Single and paired changes to an 80-residue minibinder against an L,D-transpeptidase

The target is an L,D-transpeptidase from Alphaproteobacteria.

Target sequence: MPAIPWQEFDPKYLRQSVRYITSEEPGTVIVDPQNKFLYLVQPGGRALRYGIGVGRAGFAWSGDATIRFKREWPKWFPPDEMIERDPKLEKYRDGQDGGPSNPIGARGLYLWQGNVDTLYRIHGTNQPRSIGTNASSGCIRMWQQDVIDLHSRVKVGAKVVVLG

Starting binder sequence: QSSARSDAEAIAFLRRALRRLRRERSKVQERLERSPADSAQSKADVEEVLAIYRLARRMQREAWRAVRRQQRQRDERDRQ

All structures and binding effects described here are computed from structure-based predictions; none has been measured.

1. The first mutant carries two changes in helix 1 of the binder, R25→L and Q29→M. Together they are expected to leave affinity about the same, so the starting design remains the working design. In that design, binder R25 hydrogen-bonds and packs against target Y20, while binder Q29 packs on the same tyrosine and hydrogen-bonds the backbone of target R19. Leucine and methionine cannot replace those side-chain hydrogen bonds. The mutant's predicted pose is too uncertain to show what takes their place, so the contacts do not explain the even result.

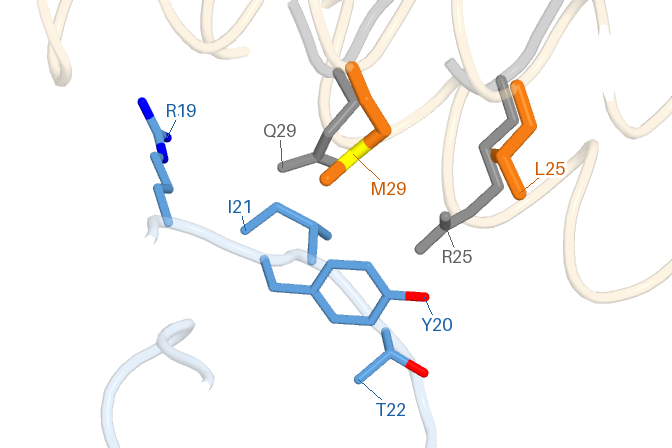
Close-up of R25→L and Q29→M, with the old side chains in gray, the new ones in orange and target residues R19, Y20, I21 and T22 in blue. Throughout, dashed lines are the polar contacts of just the one model drawn; a bond that most other predictions lack is treated as absent in the text.

2. The next mutant has one change in helix 1, Q29→N. It is expected to reduce affinity, and the working design stands. Asparagine keeps the amide group of glutamine but is one carbon shorter. A likely reason for the loss is reach: the shorter side chain may not maintain both the hydrogen bond to the backbone of target R19 and the packing on target Y20. The new contacts cannot be read reliably, so this remains an inference.

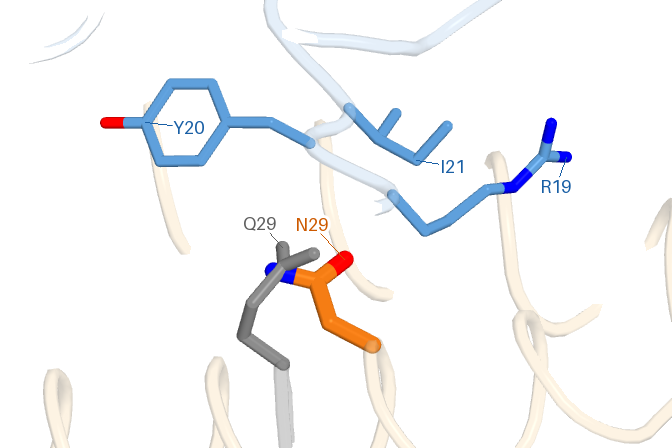
Close-up of Q29→N with target residues R19, Y20 and I21.

3. Here Q29→M is made alone, and it is expected to reduce affinity; the working design does not change. Methionine is about as long as glutamine but has no amide, so the probable cost is the hydrogen bond to the backbone of target R19. No trustworthy pose is available to confirm it. The same change paired with R25→L shows no such penalty, so the effect of methionine here seems to depend on its neighbor in helix 1.

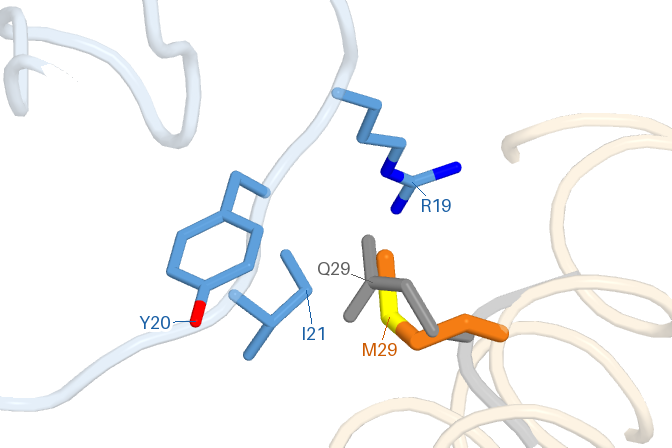
Close-up of Q29→M with target residues R19, Y20 and I21.

4. This mutant combines Q29→R in helix 1 with V46→F in helix 2. The pair is expected to reduce affinity, and the working design is kept. Binder V46 normally packs on target I21, on the other side of the strand-and-loop segment that Q29 contacts through R19 and Y20. Arginine at position 29 may put a positive charge close to the positively charged target R19, which would be unfavorable. The larger phenylalanine could also contribute, and without a dependable pose the two effects cannot be separated.

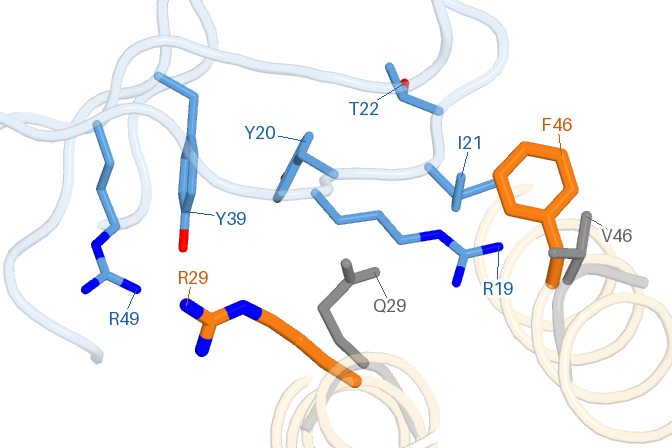
Close-up of Q29→R and V46→F, with the mutant laid onto the earlier design's pose, and target residues R19, Y20, I21, T22, Y39 and R49.

5. R23→Y in helix 1 is joined by Y53→F in helix 2. This mutant is expected to reduce affinity, leaving the working design in place. Binder R23 has no lasting contact with the target, whereas binder Y53 hydrogen-bonds and packs against target E24. Phenylalanine lacks the tyrosine hydroxyl, so losing a polar partner for E24 is a reasonable explanation. It is not proven, because both changes are present and the mutant's contacts are not predicted with confidence.

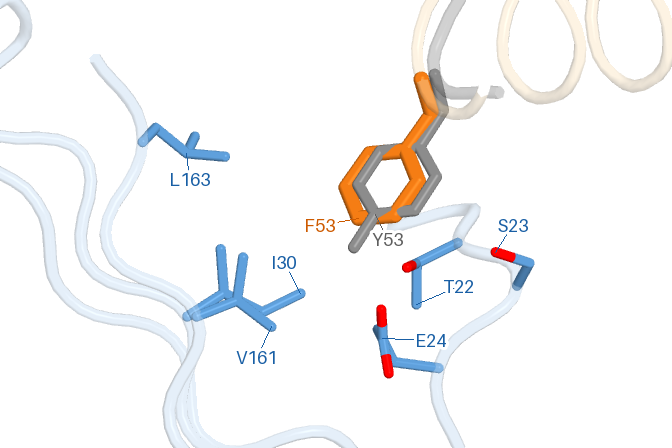
Close-up of Y53→F with target residues T22, S23, E24, I30, V161 and L163.

6. The changes in this mutant are E33→R, near the end of helix 1, and Y53→A in helix 2. They are expected to reduce affinity, and the working design carries on. Binder E33 makes only slight contact with target V18 and R19, while Y53 both packs on and hydrogen-bonds target E24. Alanine is too small and nonpolar to do either job in the same way, which may account for the loss. The share due to arginine at position 33 is unknown, since the pose is again unclear.

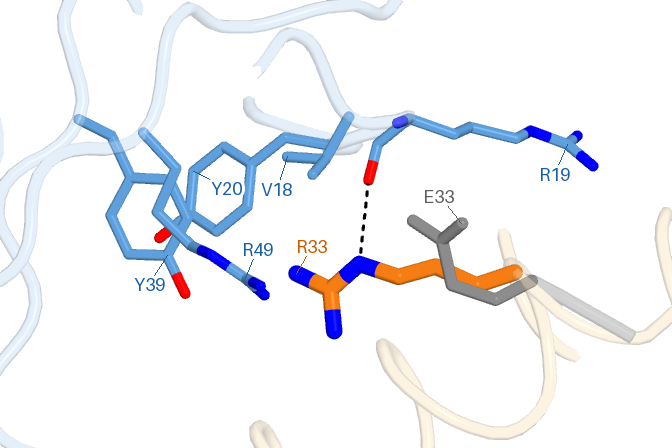
Close-up of E33→R with target residues V18, R19, Y20, Y39 and R49.

7. A single change in helix 1, R22→W, is expected to enhance affinity by a large margin, and this mutant becomes the working design. Binder R22 hydrogen-bonds target Q34 and the backbone of target G164. W22 gives up both bonds and packs on target L163 and G164 instead. Removing a charged side chain from beside nonpolar L163 may help. Elsewhere, Q29 gains a hydrogen bond to the backbone of target I21, L32 packs on I21, and binder E33 forms a salt bridge with target R49, so the benefit may not be purely local.

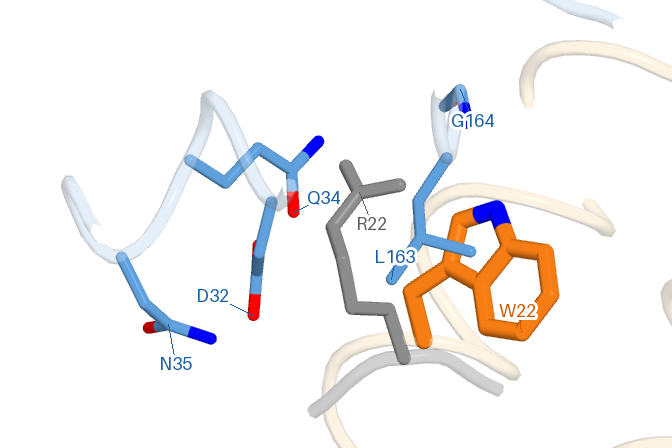
Close-up of R22→W with target residues D32, Q34, N35, L163 and G164.

8. This mutant pairs W22→N in helix 1 with A63→L in helix 2. It is expected to enhance affinity further, and it is the new working design. N22 still packs on target L163 and adds a hydrogen bond to target D32, a polar contact that tryptophan was not making. L63 only grazes target S62, where A63 had no steady contact. Binder R25 leaves target Y20 and the backbone of I21 for a salt bridge with D32, Q60 gains a hydrogen bond to S62, and R57 loses its packing on V161. The gain belongs to the pair.

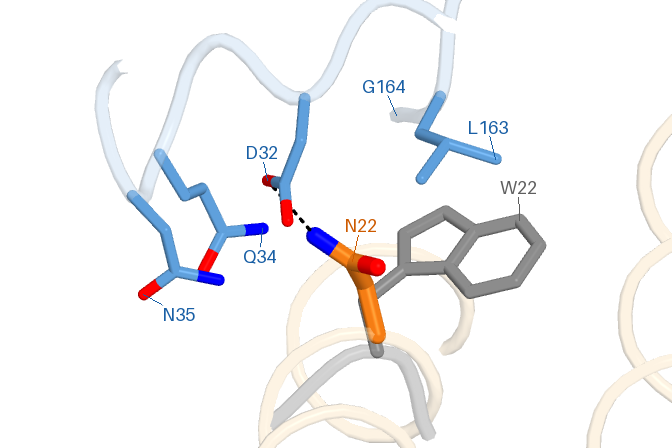
Close-up of W22→N with target residues D32, Q34, N35, L163 and G164.

9. In helix 2, L50→M is expected to reduce affinity strongly, so the working design is unchanged. The contacts give little warning of this: both leucine and methionine pack on target I21, T22 and S23, and Y53 even gains packing on S23. The one listed loss is the hydrogen bond from binder Q29 to the backbone of I21. That is a modest difference for so large a drop, and the contacts do not fully explain it.

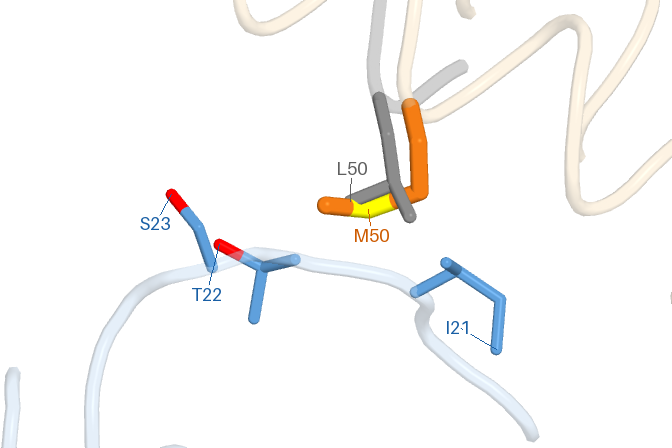
Close-up of L50→M with target residues I21, T22 and S23.

10. Q29→V in helix 1 and S35→D in the loop after it make up this mutant. It is expected to reduce affinity strongly, and the working design holds. By this stage binder Q29 hydrogen-bonds the backbone of both target R19 and I21 and packs on Y20. Valine is shorter and cannot form side-chain hydrogen bonds, a plausible source of the loss. S35 lies only lightly against R19, and the effect of aspartate there cannot be separated, as the mutant has no reliable pose.

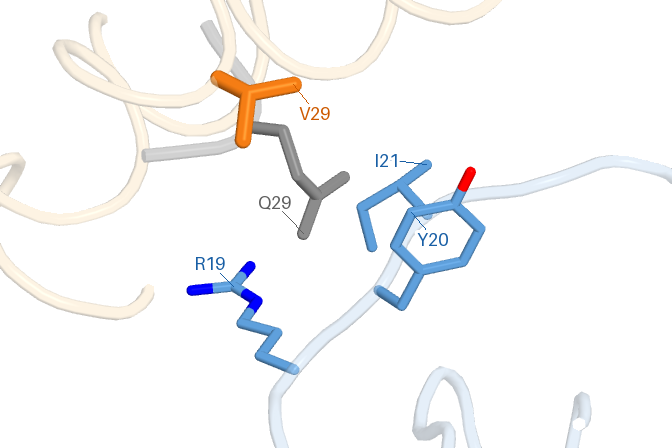
Close-up of Q29→V with target residues R19, Y20 and I21.

11. L32→F in helix 1 and V49→T in helix 2 are tested together. Affinity is expected to stay about the same, and the working design is retained. F32 continues to pack on target I21 and adds packing on R19, probably because its ring is larger; the backbone of residue 32 also hydrogen-bonds R19. T49 keeps the contact that V49 makes with I21. Against these gains, and a new bond from the backbone of S35 to R19, N22 loses its packing on L163 and S42 its hydrogen bond to R19.

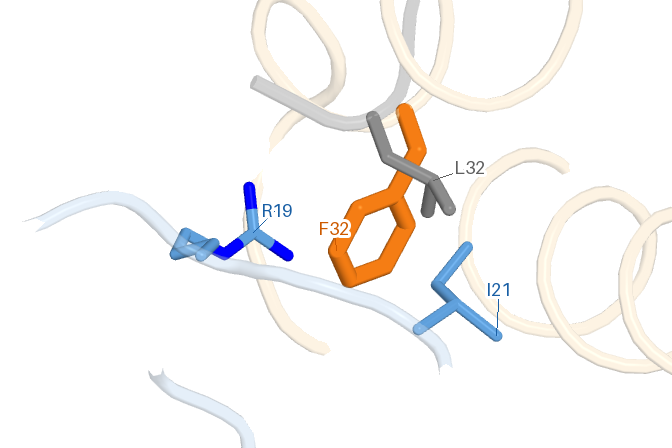
Close-up of L32→F with target residues R19 and I21.

12. Q60→L, alone in helix 2, is expected to reduce affinity strongly. The working design therefore stays as it is. Binder Q60 hydrogen-bonds target S62 and packs on S62 and G63. Leucine retains the packing on S62 but loses the contact with G63 and cannot form the hydrogen bond. The likely lesson is that this polar spot needs a polar side chain, and that nonpolar bulk of similar size does not compensate.

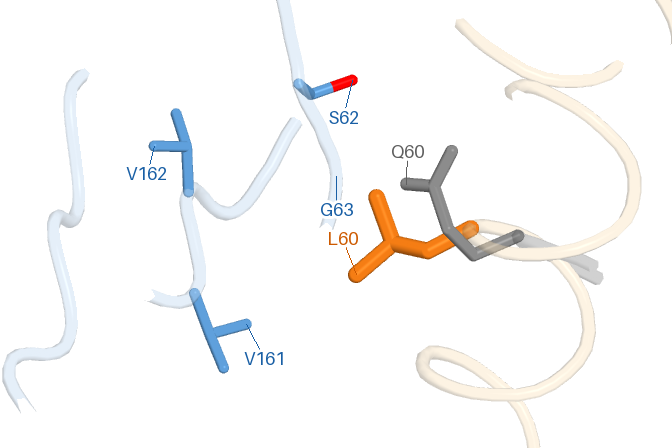
Close-up of Q60→L with target residues S62, G63, V161 and V162.

13. Two neighbors in helix 2 change here, L50→I and Y53→F. The mutant is expected to reduce affinity strongly, and the working design remains. I50 packs only on target I21, where L50 also covers T22 and S23. F53 spreads over T22, S23 and E24 but loses the hydrogen bond to E24. Binder Q29 also drops its bond to the backbone of I21. The differently branched isoleucine may fit this patch less well, though the pair leaves the blame shared.

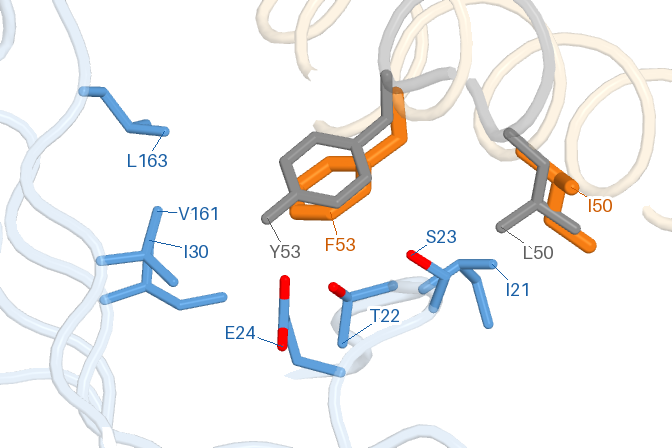
Close-up of L50→I and Y53→F with target residues I21, T22, S23, E24, I30, V161 and L163.

14. This mutant joins L32→F in helix 1 with Y53→E in helix 2. It is expected to enhance affinity and becomes the working design. F32 packs on target R19 and I21, and its backbone hydrogen-bonds R19. E53 hydrogen-bonds T22, S23 and the backbone of S23, although its negative charge sits near that of target E24. Those added polar contacts may outweigh the repulsion. Binder R57 gains a bond to S23, and N22 moves from D32 to the backbone of G164; R25 loses its salt bridge with D32, and S42 its bond to R19. Neither change can claim the gain alone.

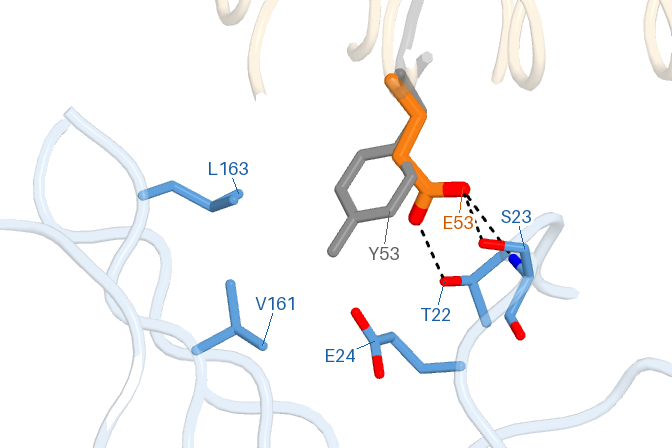
Close-up of Y53→E with target residues T22, S23, E24, V161 and L163.

15. S26→A in helix 1 is combined with V46→A in helix 2. Affinity is expected to be essentially unchanged, and the working design is not replaced. Binder S26 hydrogen-bonds target N35; alanine cannot, and only brushes D32 and N35. A46, though smaller than valine, still packs on target I21. New contacts from E33 to V18 and from S42 to R19 may offset what is lost. As a pair, these positions appear tolerant of trimming.

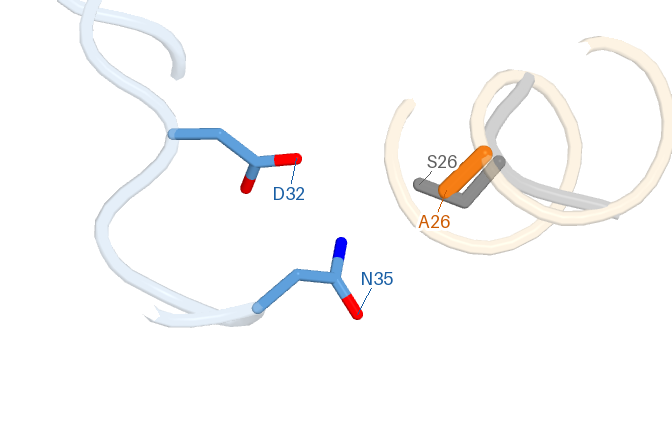
Close-up of S26→A with target residues D32 and N35.

16. N22→F in helix 1 and V49→T in helix 2 form the next mutant. It is expected to reduce affinity strongly, so the working design persists. F22 packs on target L163 and G164 but, lacking a polar group, cannot keep the hydrogen bond from N22 to the backbone of G164; that loss is a plausible cause. T49 still packs on I21, and the same threonine is tolerated alongside L32→F, which points toward position 22 without proving it. The backbone of binder R19 also loses its bond to target Q34, and L50 its packing on T22.

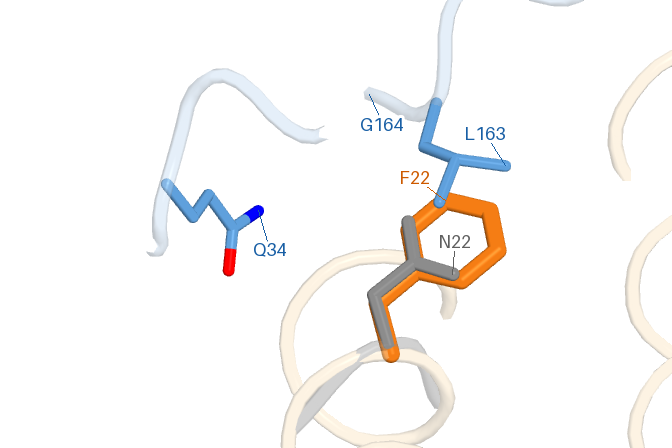
Close-up of N22→F with target residues Q34, L163 and G164.

17. R57→K in helix 2 is expected to make no real difference to affinity, and the working design is kept. Both side chains form a salt bridge with target E24, so the retained positive charge probably explains the even result. Lysine gives up the hydrogen bond to S23 and lies near the like-charged target K159, while binder E33 gains packing on V18.

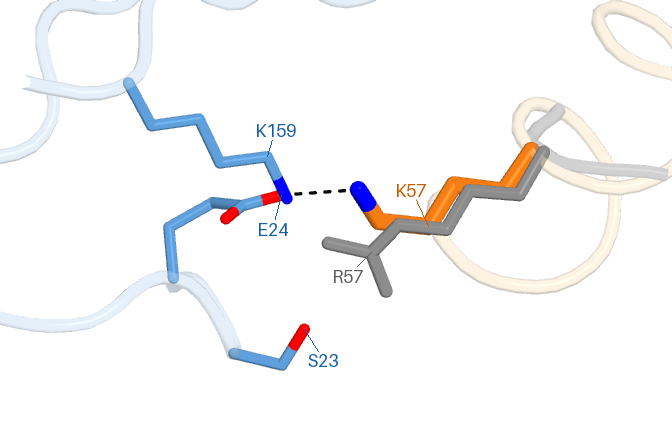
Close-up of R57→K with target residues S23, E24 and K159.

18. E33→Q in helix 1 and R68→Q in helix 2 are expected to leave affinity level, and the working design is not displaced. Q33 hydrogen-bonds the backbone of target R19 and packs on R19, where E33 makes only light contact. Yet Q29 loses its own bond to that backbone, and N22 exchanges the backbone of G164 for D32, so contacts seem to be traded rather than added. Residue 68 has no steady contact before or after.

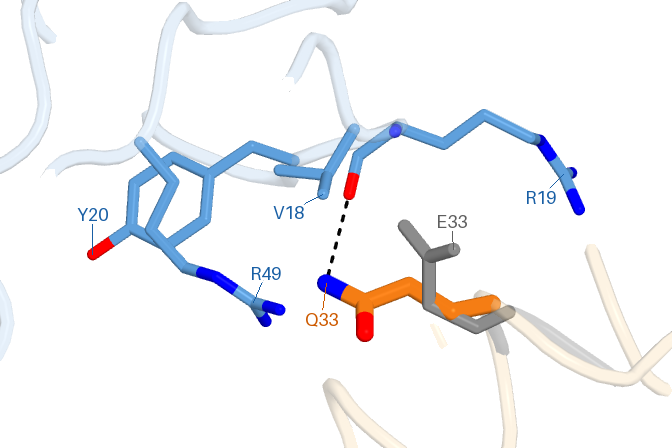
Close-up of E33→Q with target residues V18, R19, Y20 and R49.

The best design overall is the mutant with L32→F and Y53→E from paragraph 14. It differs from the starting design by R22→N, L32→F, Y53→E and A63→L, and is predicted to bind far more strongly.

Best binder sequence: QSSARSDAEAIAFLRRALRRLNRERSKVQERFERSPADSAQSKADVEEVLAIERLARRMQRELWRAVRRQQRQRDERDRQ

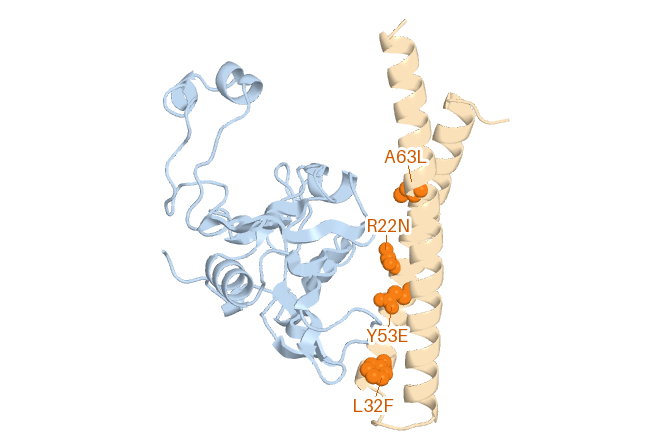
The whole complex of the best design, with the target in pale blue, the binder in pale orange and the side chains that differ from the start as orange spheres.

The predictions favor a binder that grips the target segment from R19 to E24 with both helices and also reaches S62, G63, L163 and G164. In helix 1, position 29 favors glutamine, long enough to pack on Y20 and polar enough to bond the backbone of R19 and I21. Asparagine and methionine each do worse alone, although methionine is tolerated with R25→L. Position 22 favors a small polar residue beside L163 and G164: arginine is much weaker than tryptophan, asparagine follows in a better pair, and phenylalanine appears in a much weaker one. Phenylalanine at position 32 is compatible with the best design, but its own contribution is unresolved.

In helix 2, position 50 favors leucine against I21, T22 and S23; methionine is clearly worse, and isoleucine is doubtful because it was tested only with Y53→F. Position 60 needs glutamine's polarity at S62, and leucine is best avoided. Position 57 needs a positive charge facing E24, from arginine or lysine. Position 53 favors a side chain that can hydrogen-bond: glutamate is in the best design, while phenylalanine and alanine occur only in weaker pairs. Positions 46 and 49 supply nonpolar contact with I21 and seem more forgiving, since alanine at 46 and threonine at 49 each appear in a pair that holds level. The main things to avoid are nonpolar replacements where the target offers hydrogen bonds, and the assumption that similar packing means similar affinity, as L50→M shows.